The target was the protein component of bacterial ribonuclease P, the enzyme that trims the 5′ leader from precursor tRNAs.

Target sequence: MAEQEHRLVTGIFLLSDNAYTKADRLRKRSEFVQVSQQGRKVQNRYFIACYCPGQNSASRIGITVTKRVGKAVTRNRIKRIVREHFRLNRKCTQPYLDINVIAKKEAVDLTSEEMFHSLNGLFEKIKRACCH

Starting design, a 93-residue helical minibinder: QSILERLEAIAEELDALEASSGGFDEASYERMQSLQDRFDIESLLFERLEASGSLSEISREELRRIYELMESLFERFEEMEERYEEQEDREEQ

The site on the target spanned an N-terminal helix bearing Glu5, His6, Val9 and Phe13, a basic stretch from Lys22 to Phe32, and an arginine-rich segment from Lys71 to Arg83. All structures and binding outcomes described here came from a predictive model, and none was measured. Each step made one or more substitutions in the binder and was compared with the baseline, the best design up to that point.

The first step was L45R, in the binder's second helix, where Leu45 rested against target Glu5 and His6. Predicted binding was far weaker. The model could not place this variant reliably, so there were no new contacts to examine. Arginine might have been expected to pair with Glu5, but a nearby opposite charge was no guarantee of a gain, and the cause of the drop remained unclear.

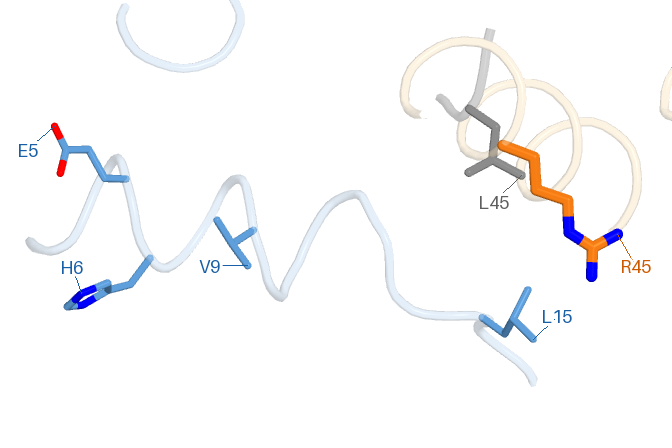
L45R is shown with target Glu5, His6, Val9 and Leu15, with the old side chain in gray, the new one in orange and the target's residues in blue. In every panel, a dashed line is a polar contact in that particular model; only those that persist from model to model count as bonds in the text.

Next came R6K in the first helix, replacing an arginine that lay against target His6 and hydrogen-bonded to it. The modelled binding weakened. Lys6 only grazed the histidine, and a distant salt bridge from binder Glu81 to target Lys79 also disappeared. Lysine keeps the charge but lacks arginine's flat guanidinium group, which may have suited the ring better.

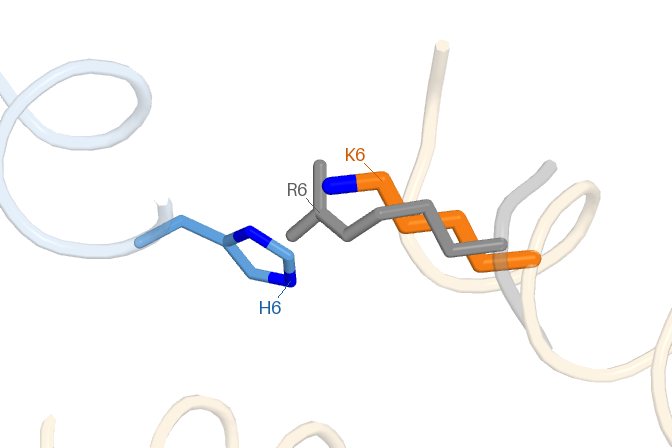
R6K is shown beside target His6.

Step three combined Q36H, S43Q and E85K. In the second helix, Gln36 had touched target Arg83 and Ser43 had touched Arg80; in the third, Glu85 had formed a salt bridge with target Arg29 and leaned on Phe32. Predicted binding was stronger, and this design became the baseline.

His36 hydrogen-bonded to target Asn76, while Gln43 bonded to Asn76, Arg80 and the backbone of Val73. Binder Asp40 and Phe39 also reached Asn76, although Tyr29 lost its packing on target Lys22 and Arg27. Lys85 lay along target Arg29 and Phe32 despite the like charge of the arginine. The new polar network around Asn76 plausibly outweighed these costs, but no single substitution could be credited.

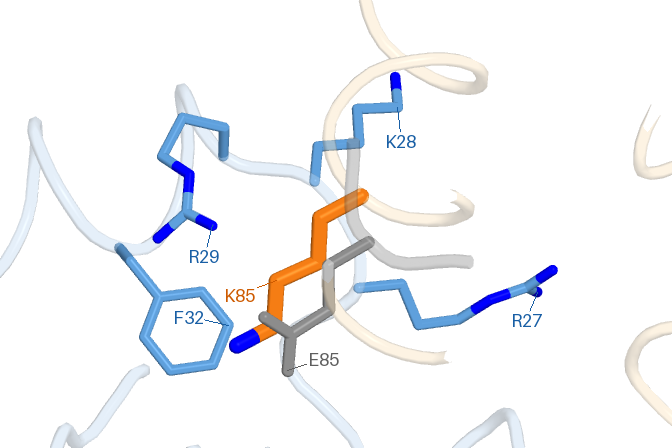
E85K is shown with target Arg27, Lys28, Arg29 and Phe32.

E78F, Y84K and D89Q followed, all in the third helix. Glu78 had paired with target Arg75 and Lys79, Tyr84 had packed against and hydrogen-bonded to Arg27, and Asp89 had bonded to the backbone of Arg29 and Ser30 and to Ser30's side chain. Computed binding fell sharply, and no dependable complex emerged. Removing two acids and adding a lysine probably made the helix a poorer match for this basic surface.

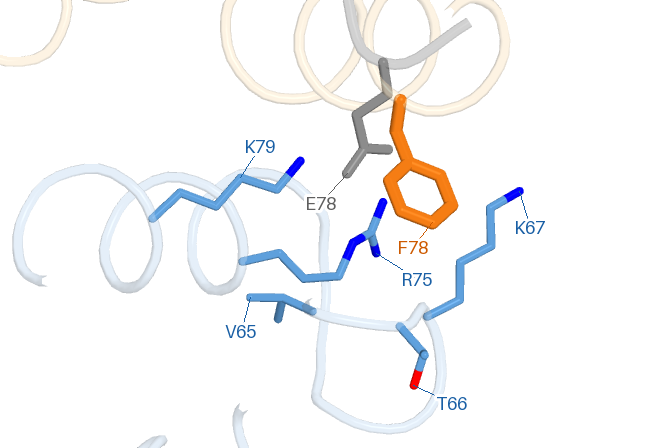
E78F is shown with target Val65, Thr66, Lys67, Arg75 and Lys79.

The fifth step made Q33E, L45Y and E47A in the second helix. Gln33 had hydrogen-bonded to target Arg25, Leu45 had touched Glu5 and His6, and Glu47 had lain against Arg77 while forming a salt bridge with Arg80. The variant was predicted to bind much more weakly, and its position on the target was uncertain. Alanine cannot replace an acid beside two arginines, which made E47A a suspect, though the other substitutions could have contributed.

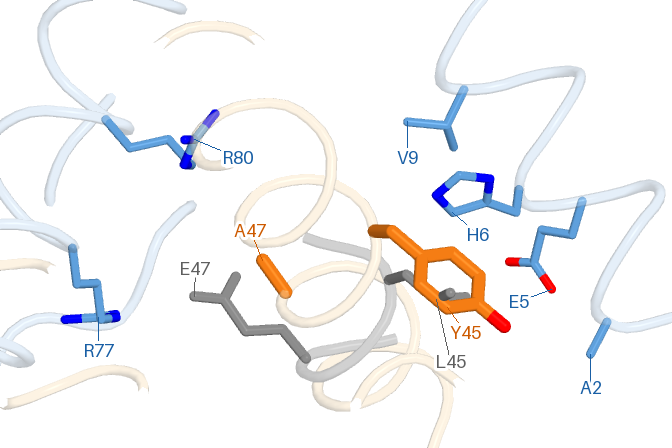
L45Y and E47A are shown with target Ala2, Glu5, His6, Val9, Arg77 and Arg80.

Step six introduced E42I, E82D and D89R. Glu42 had hydrogen-bonded to target His6, Glu82 had paired with Arg29, and Asp89 had held its bonds to Arg29 and Ser30. The result was weaker predicted binding. Neither Ile42 nor Asp82 kept a stable contact, binder Arg6 left target His6, and Arg89 put a positive charge near target Arg29. Repulsion there, together with the loss of a carboxylate well suited to accepting backbone hydrogen bonds, was a likely contributor.

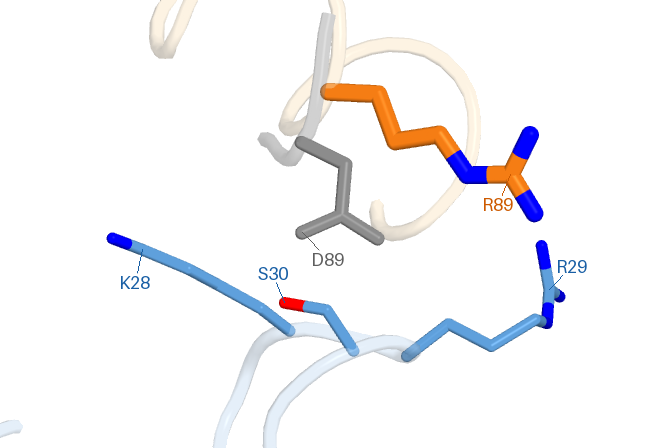
D89R is shown with target Lys28, Arg29 and Ser30.

In step seven, E88L replaced a third-helix glutamate that by then only brushed target Arg27 and Lys28. Binding was stronger in the prediction, and the substitution was carried into the baseline. Leu88 packed against Arg27, while binder Tyr84 stopped doing so and the salt bridge from binder Glu78 to target Lys79 lapsed. An arginine offers a hydrocarbon stem as well as a charged tip, and leucine may have used that surface better than a loosely engaged acid used the charge.

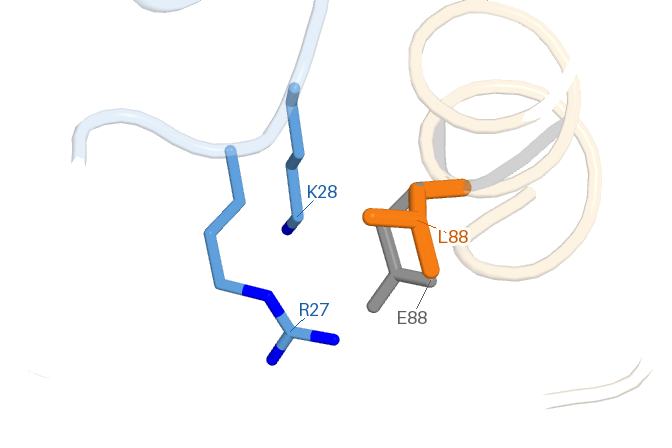
E88L is shown with target Arg27 and Lys28.

R48V, E71Y and K85Q were then tried together. Arg48, in the second helix, had paired with target Glu5 and touched Val9. Glu71, in the third, had nestled against target Lys71, Ala72 and Val73, bonding to the backbone of the latter two. Lys85 had lain on target Arg29 and Phe32, with a backbone hydrogen bond to Arg29. Predicted binding was much weaker, with no trustworthy arrangement of the chains. Valine could not keep the salt bridge, and tyrosine would poorly mimic a carboxylate, but the separate effects could not be resolved.

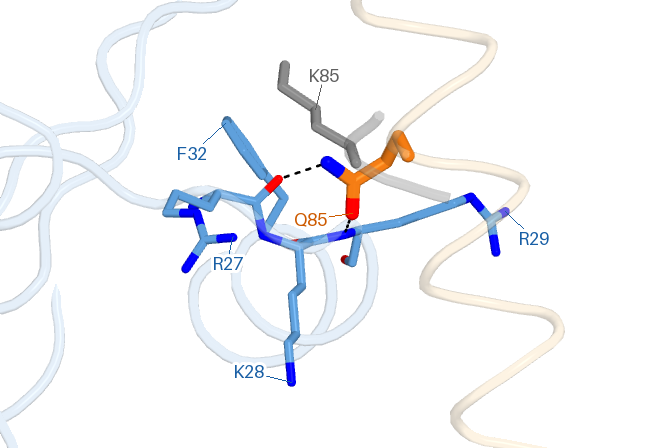
K85Q is shown with target Arg27, Lys28, Arg29 and Phe32.

Step nine, E86D, shortened a third-helix acid that had only marginal contact with target Arg29. Predicted binding was essentially unchanged, so the baseline stayed. Asp86 packed against Arg29 and formed a salt bridge with it, and binder Glu82 gained a backbone hydrogen bond to the same residue. That arginine already had binder partners, so another may have added little.

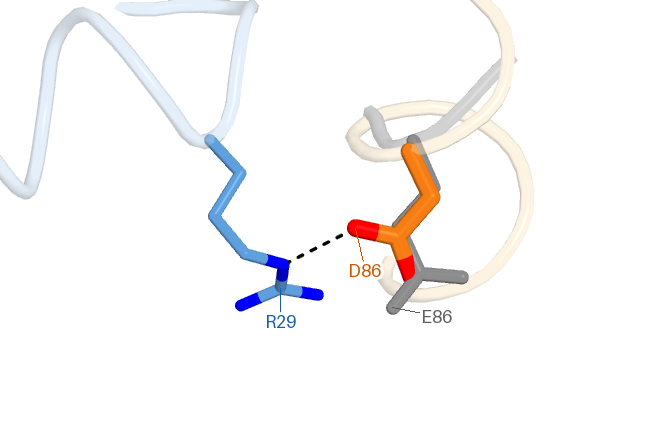
E86D is shown beside target Arg29.

The tenth step combined E42R, L45H and E86Q. Glu42 had bonded to target His6, Leu45 had rested on Glu5 and His6, and Glu86 had skimmed Arg29. The model predicted about the same binding as for the baseline. None of the new side chains held a persistent contact, and binder Arg6 lost target His6 while Asp40 lost Phe13. Contacts around His6 thus appeared dispensable in this background, a caution against explaining the earlier R6K result by that contact alone.

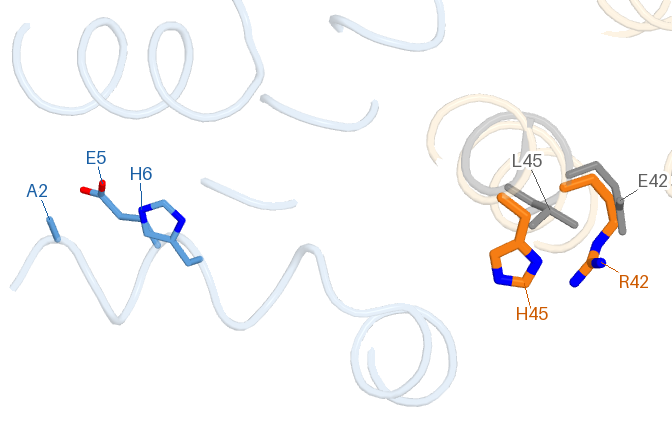
L45H and E42R are shown with target Ala2, Glu5 and His6.

Step eleven brought Q43S, M70I and D89Q. Gln43 had bonded to target Val73, Asn76 and Arg80, Met70 in the third helix had touched Val73, and Asp89 had bonded to Arg29 and Ser30. Modelled binding became far weaker, and the binder had no reliable placement. Serine was probably too short to maintain the glutamine's network. D89Q had now appeared in two large declines, though never alone.

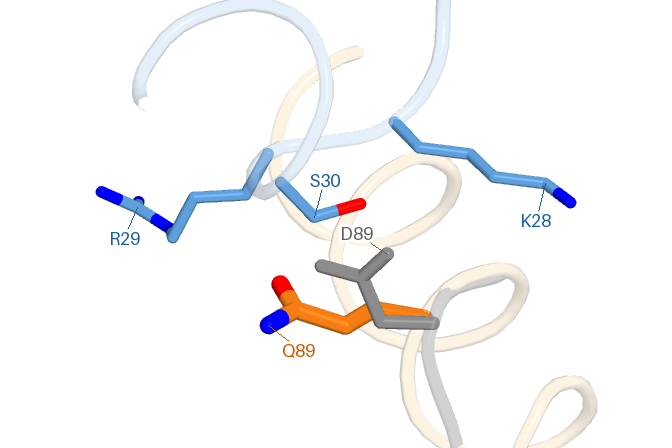
D89Q is shown with target Lys28, Arg29 and Ser30.

L45R and E86D returned in step twelve, joined by E75G. Leu45 had contacted target Glu5 and His6, Glu75 in the third helix had touched Ala72, and Glu86 had been at the fringe of Arg29. Predicted binding held level. Arg45 and Gly75 made no lasting contacts, and binder Arg6 again left target His6, while Asp86 paired with target Arg29 and Phe74 reached Lys79. The contacts did not explain why L45R was tolerated here after its large cost in the starting design; the rest of the sequence seemed to matter.

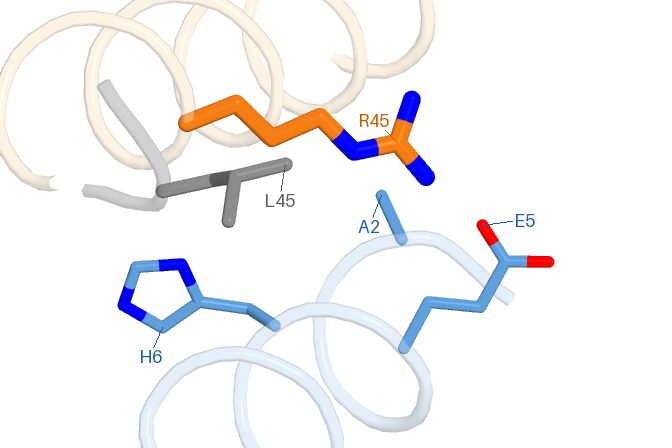
L45R is shown with target Ala2, Glu5 and His6.

Step thirteen made Y29E, E42V and Q43R in the second helix. Tyr29 had lightly touched target Arg25, Glu42 had bonded to His6, and Gln43 had linked Val73, Asn76 and Arg80. This variant's predicted binding was weaker. Glu29 and Val42 found no regular partners, and binder Glu26 lost its salt bridge to target Arg27. Arg43 lay against target Arg80 without the glutamine's hydrogen bonds, so exchanging that network for adjacent positive charges may have contributed.

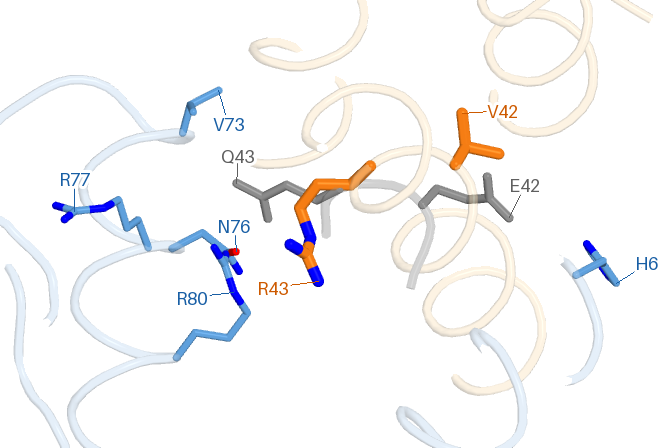
Q43R and E42V are shown with target His6, Val73, Asn76, Arg77 and Arg80.

The next substitution, E92S, removed an acid near the binder's C-terminus that had formed a salt bridge with target Lys28. It made no appreciable difference to computed binding. Ser92 scarcely reached the lysine, suggesting that this peripheral ion pair had been worth little, as is common where water can surround both charges.

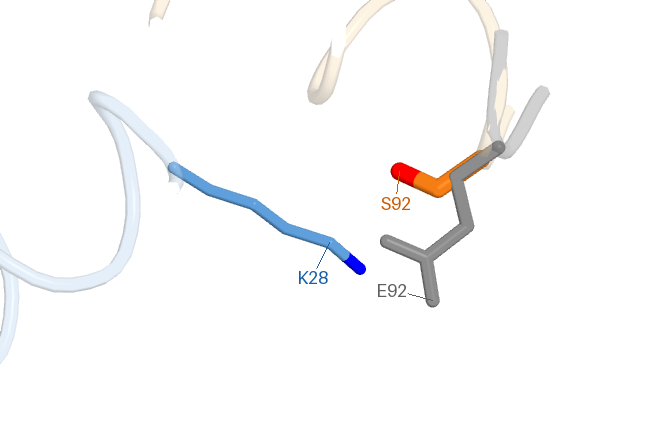
E92S is shown beside target Lys28.

Step fifteen combined E26K, E71N and F74H. Glu26 had paired with target Lys22 and Arg27, Glu71 had bonded to the backbone of Ala72 and Val73, and Phe74 had packed against Ala72, Arg75 and Asn76. Predicted binding was far weaker. Lys26 had no consistent contact, and Asn71 retained only a faint touch. His74 remained packed and bonded to target Asn76, but binder His36 lost its own bond there. The charge reversal and the lost backbone bonds were plausible causes, though neither was isolated.

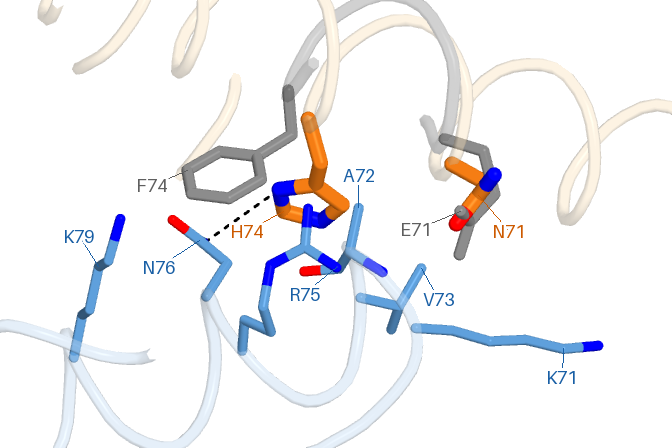
F74H and E71N are shown with target Lys71, Ala72, Val73, Arg75, Asn76 and Lys79.

In step sixteen, E47M replaced the glutamate that lay against target Arg77 and paired with Arg80. The model predicted a large loss of binding. Met47 did not settle on the target, and binder Gln43 lost its bond to target Asn76 while Met70 lost Val73. Methionine has similar length but no charge, so this single substitution suggested that the carboxylate anchored the surrounding contacts, consistent with the earlier variant containing E47A.

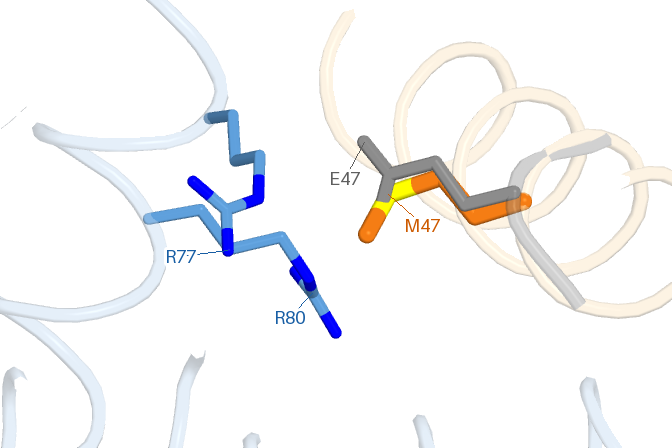
E47M is shown with target Arg77 and Arg80.

The best design overall was the baseline set in step seven, carrying Q36H, S43Q, E85K and E88L. Its predicted binding was far stronger than that of the starting design, and its interface was modelled with confidence.

Final design: QSILERLEAIAEELDALEASSGGFDEASYERMQSLHDRFDIEQLLFERLEASGSLSEISREELRRIYELMESLFERFEEMEERYKEQLDREEQ

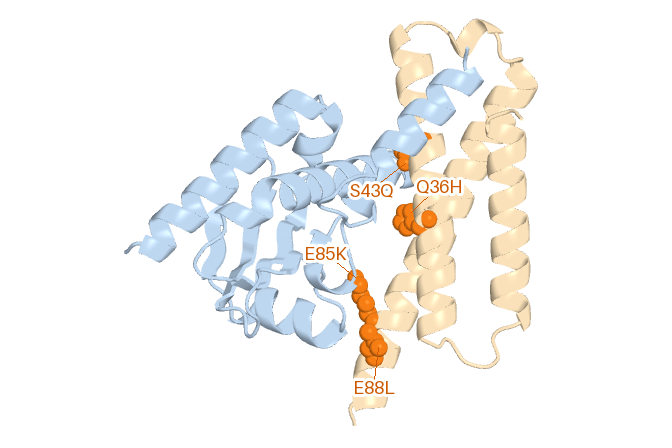
The whole final complex is shown with the target in pale blue, the binder in pale orange and the side chains that differ from the start as orange spheres.

Against this target, the predictions favored well-placed acids supported by hydrogen bonds and local packing. The clearest case was binder Glu47 beside target Arg77 and Arg80. Evidence from combined substitutions also supported Glu71 and Asp89 as acceptors for target backbone groups, and His36 and Gln43 as polar partners for target Asn76. Glu26, Arg48 and Glu78 supplied complementary charges, although their individual value was untested. At binder position 88, a hydrophobic leucine against target Arg27 was preferred to an acid, and at position 6, arginine was preferred to lysine.

Binder positions 86 and 92 were permissive, while tolerance at 42 and 45 varied with the combination tried. The predictions argued against removing the acid at 47 and, less directly, those at 71 and 89, and against placing positive charge at 26, 43 or 89. Lys85 showed that a like charge could be accommodated where the side chain also packed, but the favored designs kept their carboxylates wherever these were firmly engaged.